The target surface that this binder covers is built mostly from helices, with hydrophobic side chains lying among charged ones and a few loop residues alongside. It belongs to a DUF5069 domain-containing protein from Opitutaceae.

Target sequence: MPAIPGLRSPHATVDRLVYVGRMFDKIRLHARGELPADYQAALGKGLDARACTFLRIDYAALRARVLDGGTDTDVLAWAFATGGDRSDNDCMIWSRFLQKLAWRDDRSAFLRARVAEQGLEGRGIETFFDLIEIDEGRPIGGPDA

Starting minibinder, 67 residues: MSELERLVAKVYPDFSAETRRRMIREFGLEDDPEARRLLRETAEAKASGSSSRPSLMKALWRSMFGV

This is the structural model for those sequences.
Amino acid sequence: MPAIPGLRSPHATVDRLVYVGRMFDKIRLHARGELPADYQAALGKGLDARACTFLRIDYAALRARVLDGGTDTDVLAWAFATGGDRSDNDCMIWSRFLQKLAWRDDRSAFLRARVAEQGLEGRGIETFFDLIEIDEGRPIGGPDA
Amino acid sequence: MSELERLVAKVYPDFSAETRRRMIREFGLEDDPEARRLLRETAEAKASGSSSRPSLMKALWRSMFGV
Repeated sequence: MPAIPGLRSPHATVDRLVYVGRMFDKIRLHARGELPADYQAALGKGLDARACTFLRIDYAALRARVLDGGTDTDVLAWAFATGGDRSDNDCMIWSRFLQKLAWRDDRSAFLRARVAEQGLEGRGIETFFDLIEIDEGRPIGGPDA
Repeated sequence: MSELERLVAKVYPDFSAETRRRMIREFGLEDDPEARRLLRETAEAKASGSSSRPSLMKALWRSMFGV
């Protein structure tokens, strides 16, 4: 599937957090009628839900705040004020956890099933994020790979 | 054993019982009639040897990750 203009990699950061920029992008694209239907089923679910659980906020409230405007940093400041602040260490740990989902864990079987369905064995796909990157035409293996 | 567990076992015979239950929980299959319908169709297609069926994991993947 080709890259969607305006939709960041899940690895992209806002402040200290991966993924949340992509979540904000999906909200904005959806509000403008620019989010493909295939992406709409995940709104507020899966990784969006994990991010909201980490931030201790409701997805609907986050959606409303994103659409009220301001920068990504403004939205995150609101999120931390609403759900409580998190240390730099907590943010780093959560980000690294998300980047490694399905690596040798209780979700690996789901990843392997999906990789097999796409015929992508041998591509070095080890995490959910790897498969998102491959599907959207971005390299995997980290910044110096 | 629930109907969902039997269907998952049919589609993914190599999943352990714990993995099957995790799939049901993780993808919210008890509360998603469309996902349940896809699971049944996939299980039926697999049983009949049907050559062309939408991938269940692809549909669940999109539901979870938007891709």

All structures and outcomes described here come from computation, not measurement. Each variant is made from, and compared with, the best design so far, called the baseline.

Binder loop residue Tyr12 rests on target Ala113 and hydrogen-bonds to Glu117, while Glu26, in the binder's second helix, forms a salt bridge with target Arg107. Would alanine in place of Tyr12 and aspartate in place of Glu26 be worth keeping?

Prediction: No, binding declines. The variant has no reliable pose, so its contacts are unknown. Removing the ring and shortening the acid may each cost an interaction.

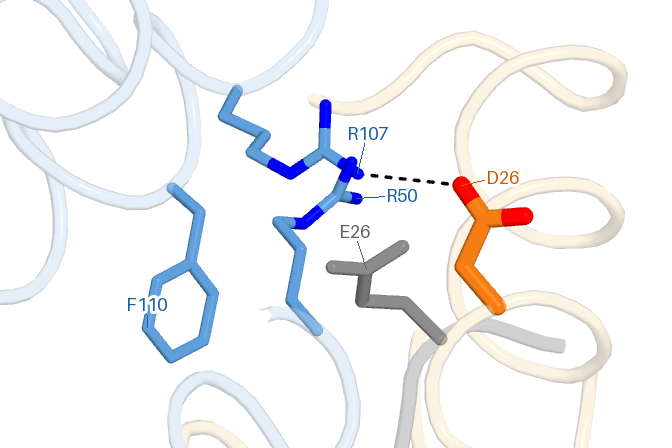
Aspartate (orange) in place of Glu26 (gray), with target Arg50, Arg107 and Phe110 (blue). Each close-up shows one of several predicted models, with close polar atoms joined by dashes; the description keeps to bonds found in a majority of the models.

In the binder's fourth helix, Lys58 touches target Arg114 and has a backbone hydrogen bond with Glu117; Trp61 lies against target Leu111, Arg114, Phe128 and Leu131. How does a variant with alanine in place of Lys58 and tyrosine in place of Trp61 rank?

Prediction: Far below the baseline, with no dependable pose. Tyrosine may fill tryptophan's largely hydrophobic site poorly, though losing the lysine could also matter.

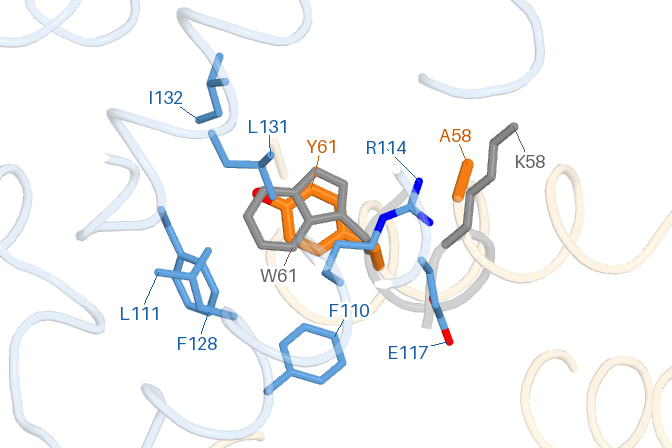
Tyrosine in place of Trp61 and alanine in place of Lys58, with target residues including Arg114, Glu117, Phe128 and Leu131.

Binder loop residue Phe15 covers target Ala109, Phe110 and Ala113, and Glu26 pairs with target Arg107. Do aspartate in place of Phe15 and phenylalanine in place of Glu26 bring a gain in binding?

Prediction: No, the variant loses binding. Its placement is uncertain, but a charge beside a nonpolar patch and a missing salt bridge are both plausible costs.

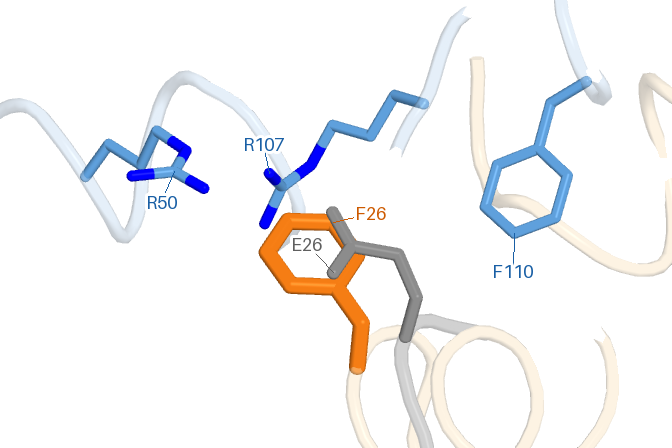
Phenylalanine in place of Glu26, overlaid on the earlier pose, with target Arg50, Arg107 and Phe110.

Binder Lys58 contacts target Arg114 and Glu117, while Gly66, in the binder's tail, grazes target Ala42. Would leucine in place of Lys58 and glutamate in place of Gly66 be worth adopting?

Prediction: No, binding weakens. No trustworthy pose emerges to explain why. The tail may need glycine's flexibility, or leucine may suit its charged surroundings poorly.

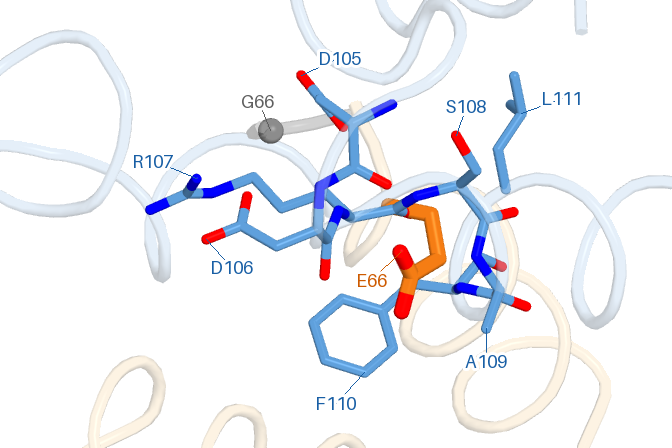
Glutamate in place of Gly66, overlaid on the earlier pose, with target Asp105 through Leu111.

Where does methionine in place of Phe15, the binder ring lying on target Ala109, Phe110 and Ala113, rank for binding?

Prediction: Above the baseline, which it replaces. Met15 keeps target Ala109 and Phe110, and the pose shifts. Binder Tyr12, Lys58 and Trp61 gain target Phe110, Asp135 and Ile132, respectively, while binder Arg22 and Phe27 leave Phe110 and Trp61 leaves Leu111. A flexible nonpolar chain may let the whole binder settle better.

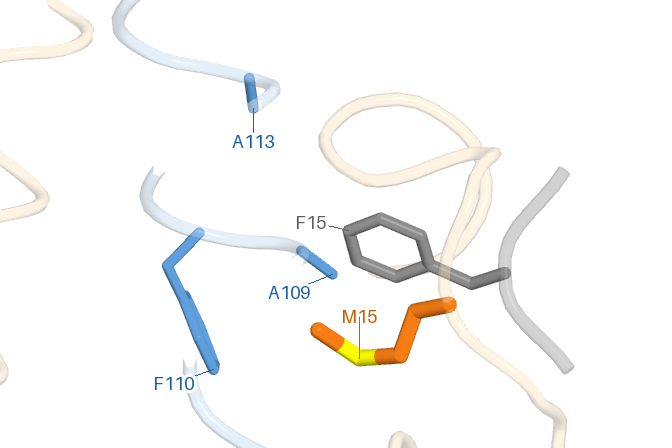
Methionine in place of Phe15, with target Ala109, Phe110 and Ala113.

Binder Glu26 still forms its salt bridge with target Arg107. Is leucine in place of Glu26 a gain-of-binding mutation?

Prediction: No, binding drops. Leu26 touches target Asp106 instead. Binder Tyr12 gains target Arg114 and Lys58 pairs with target Asp135, but binder Met15, Met57 and Lys58 each lose some packing. In this setting, the new contacts apparently fail to repay the lost salt bridge and packing.

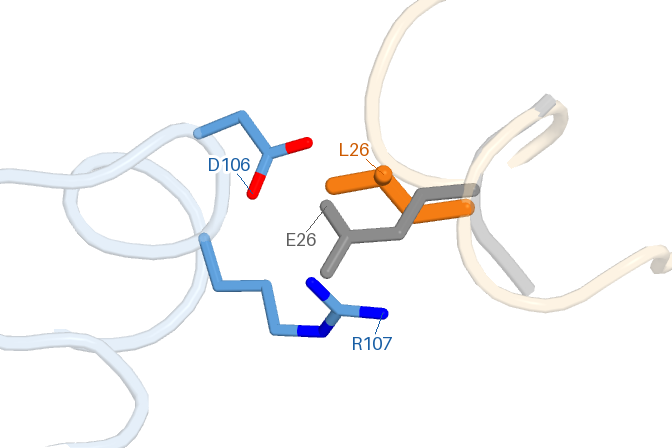
Leucine in place of Glu26, with the old binder overlaid on the new pose beside target Asp106 and Arg107.

Arg53 and Ala59, in the binder's fourth helix, make no consistent target contact. Would tyrosine in place of Arg53 and arginine in place of Ala59 be worth keeping?

Prediction: Yes, binding improves, and both join the baseline. Tyr53 lies against target Glu117, and Arg59 forms a salt bridge with target Asp38. These additions seem to outweigh binder Met57 leaving target Ala113 and binder Lys58 nearing the target's like-charged Arg114. Either mutation could be responsible.

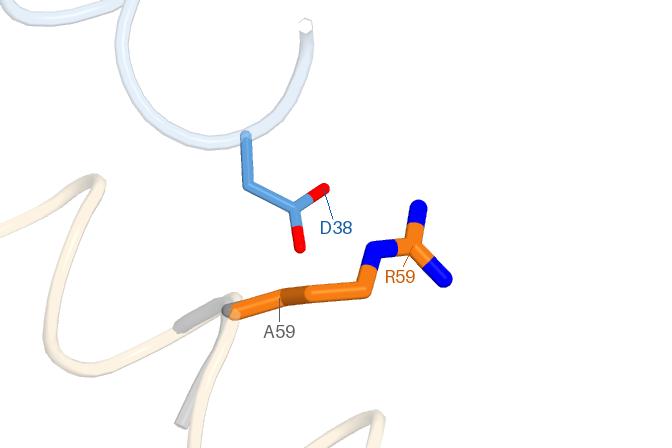
Arginine in place of Ala59, with target Asp38.

Binder Tyr12 now sits on target Phe110 and Ala113, and Met15 on target Ala109 and Phe110. How does a variant with aspartate in place of Tyr12 and glutamine in place of Met15 compare?

Prediction: It falls far below the baseline. Asp12 only brushes target Phe110, and Gln15 skims target Asp106, Ala109 and Phe110. Although binder Met57 and Trp61 pick up Phe110, the polar replacements probably cover this nonpolar patch poorly.

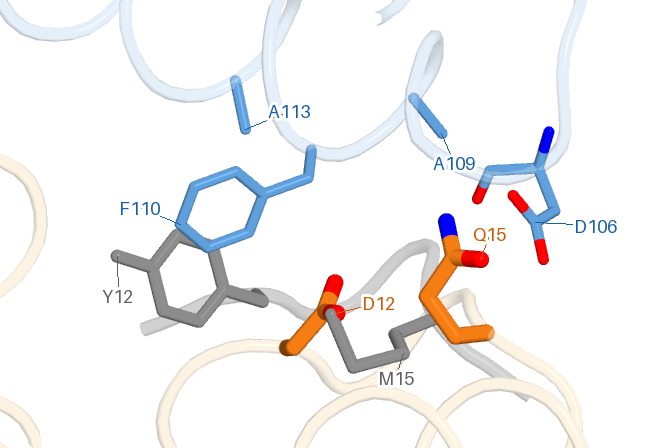
Aspartate in place of Tyr12 and glutamine in place of Met15, with target Asp106, Ala109, Phe110 and Ala113.

Binder Glu26 pairs with target Arg107. Phe65, in the binder's fourth helix, touches target Arg107, Phe110 and Phe128 and shares a backbone hydrogen bond with Leu47. Does leucine in place of both Glu26 and Phe65 gain binding?

Prediction: Yes, and this becomes the baseline. Leu26 meets target Asp106, Arg107 and Phe110, while Leu65 retains target Phe128 and Leu47. Binder Thr19 reaches Phe110 as Tyr12 and Met15 leave it, Tyr12 gaining target Arg114 and Glu117. Since Leu26 alone hurts an earlier baseline, it may need room freed by the smaller Leu65, or Leu65 may supply the gain itself.

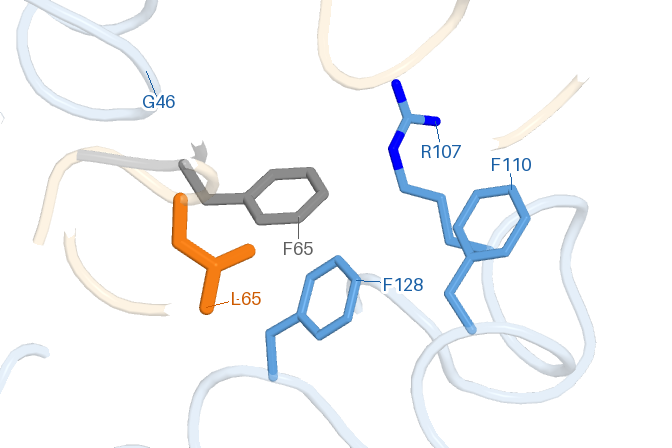
Leucine in place of Phe65, with target Gly46, Arg107, Phe110 and Phe128.

Ser63, in the binder's fourth helix, grazes target Ala42 and Lys45. The binder's terminal Val67 touches target Leu47 and Ile132 and has a backbone hydrogen bond to target Arg22. Would valine in place of Ser63 and serine in place of Val67 be worth adopting?

Prediction: Yes, binding strengthens, and both carry forward. Val63 makes only glancing contacts. Ser67 keeps target Arg22 and Ile132 and adds a backbone hydrogen bond to target Lys26. Binder Arg62 settles against target Asp38 as Arg59 loses its salt bridge there. A small polar end may suit the nearby basic residues, though neither mutation is tested alone.

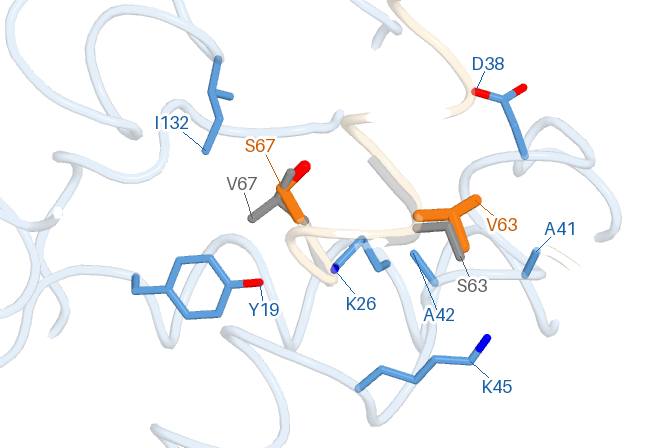
Serine in place of Val67 and valine in place of Ser63, with target residues including Lys26, Ala42, Lys45 and Ile132.

The binder's own Arg22, in its second helix, hydrogen-bonds to the backbone of target Asp106 and leans on Phe110. Met64, in its fourth, has no steady target partner. Where does a variant with glutamine in place of Arg22 and leucine in place of Met64 rank?

Prediction: Far below the baseline. Gln22 keeps target Phe110 but lacks the hydrogen bond, and Leu64 scarcely reaches target Gly46. Among other shifts, binder Trp61 loses target Leu131. Arginine's reach may matter, or Met64 may support the binder's fold.

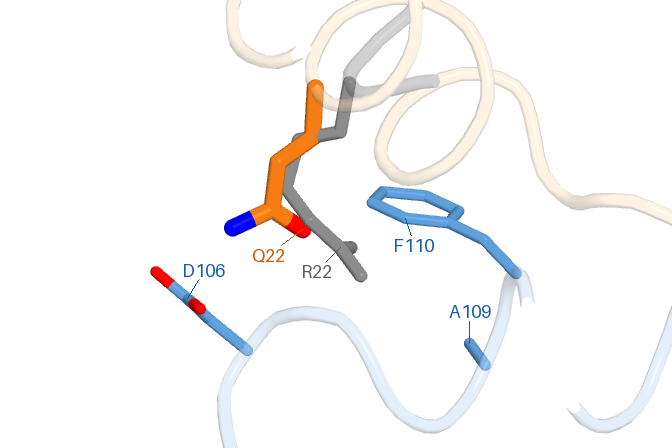
Glutamine in place of binder Arg22, with target Asp106, Ala109 and Phe110.

Thr19 and Met23, in the binder's second helix, both touch target Phe110. Do leucine in place of Thr19 and phenylalanine in place of Met23 yield a gain?

Prediction: No, binding is about the same, and the baseline stands. Both keep target Phe110, and Leu19 adds target Ala109. This patch may already be adequately covered.

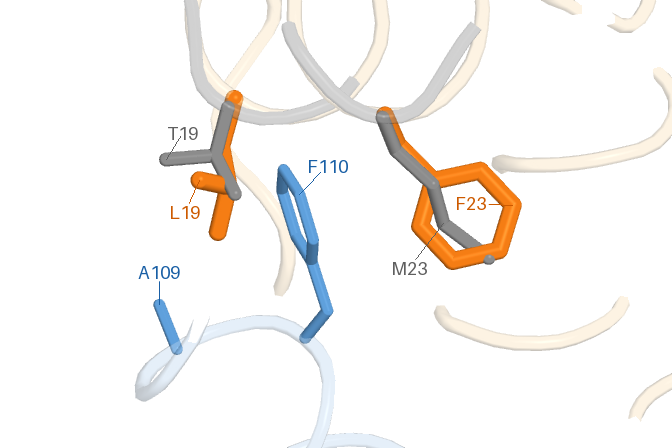
Leucine in place of Thr19 and phenylalanine in place of Met23, with target Ala109 and Phe110.

Leu7, in the binder's first helix, makes no lasting target contact. Would aspartate in place of Leu7 be worth keeping?

Prediction: Not especially; binding barely changes, and Leu7 stays. Asp7 does not engage the target either, which probably explains the tolerance.

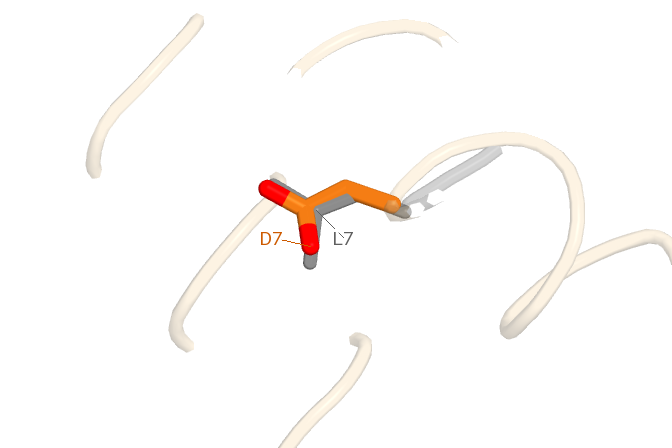
Aspartate in place of Leu7, with no target residue close enough to draw.

Binder Thr19 touches target Phe110, while Met57, in the fourth helix, lies along target Arg114 and Gln118. How does a variant with leucine in place of Thr19 and valine in place of Met57 rank?

Prediction: Level with the baseline, which is retained. Leu19 again adds target Ala109, and Val57 keeps both of methionine's partners, suggesting that a shorter nonpolar chain suffices.

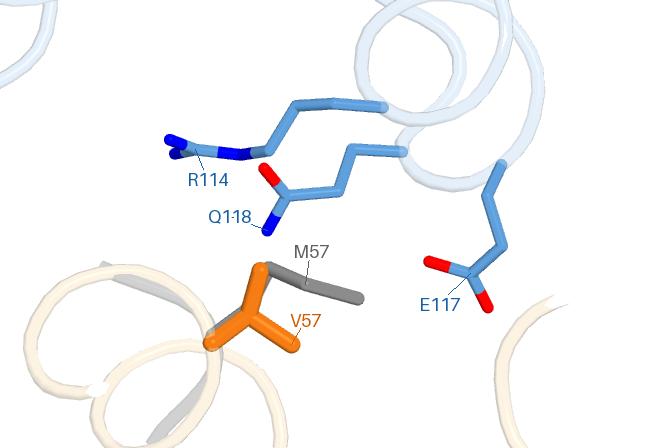
Valine in place of Met57, with target Arg114, Glu117 and Gln118.

Glu34, in the binder's third helix, rests on target Ala41, and Thr19 on target Phe110. Do leucine in place of Thr19 and valine in place of Glu34 gain binding?

Prediction: No, the effect is neutral, and neither is kept. Val34 preserves the Ala41 contact, so the charge seems dispensable. Leu19 once more adds target Ala109 without evident benefit.

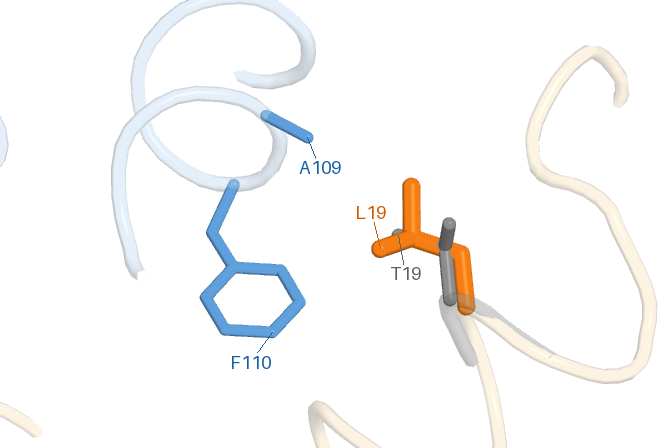
Leucine in place of Thr19, with target Ala109 and Phe110.

Binder Trp61 nestles among target Phe110, Arg114, Phe128 and Leu131. Binder Ser67 touches target Ile132 and has backbone hydrogen bonds to target Arg22 and Lys26. Would tyrosine in place of Trp61 and glutamine in place of Ser67 be worth adopting?

Prediction: No, binding declines sharply. Gln67 preserves serine's contacts, but Tyr61 loses target Phe128, and contacts shift around binder Tyr12 and the second helix. The smaller ring is the likelier cause, since both variants carrying it fare much worse, though neither isolates it.

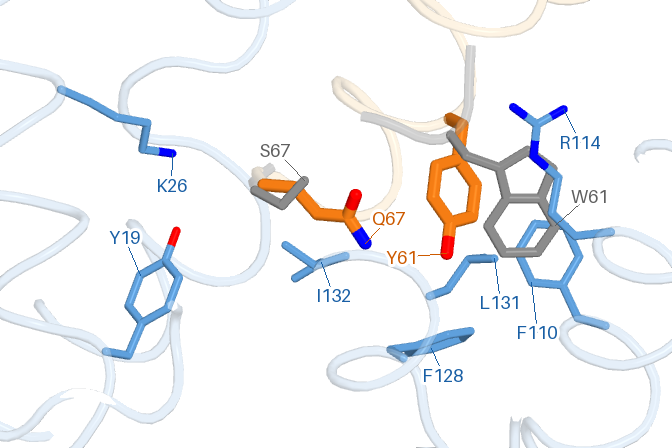
Glutamine in place of Ser67 and tyrosine in place of Trp61, with target residues including Lys26, Phe110, Phe128 and Ile132.

The best design overall carries Met15, Leu26, Tyr53, Arg59, Val63, Leu65 and Ser67. It is predicted to bind far better than the start, with a confidently modelled interface.

Final sequence: MSELERLVAKVYPDMSAETRRRMIRLFGLEDDPEARRLLRETAEAKASGSSSYPSLMKRLWRVMLGS

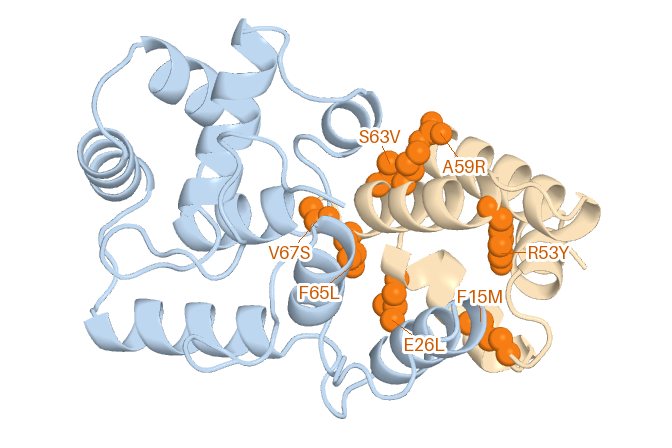
The final complex, with the target pale blue, the binder pale orange and side chains that differ from the start as orange spheres.

The predictions favor a hydrophobic center. Binder position 61 appears to need a large aromatic, with tryptophan spanning target Phe110, Arg114, Phe128 and Leu131. Binder Thr19, Met23, Leu26 and Phe27 surround target Phe110, and Tyr12 covers target Ala113. Methionine is preferred to phenylalanine at binder position 15, while leucine at 26 is favored only in the variant that also has leucine at 65.

Around that center, they favor polar partners: binder Arg22 for the backbone of target Asp106, Tyr53 for target Glu117, arginines at 59 and 62 near target Asp38, and a small glycine-serine tail whose backbone meets target Tyr19, Arg22 and Lys26. Extra bulk at binder positions 19 and 23 offers little. Although the evidence comes mostly from paired mutations, the predictions argue against shrinking Trp61, replacing binder Arg22 or Lys58, or putting small or strongly polar side chains at binder positions 12 and 15.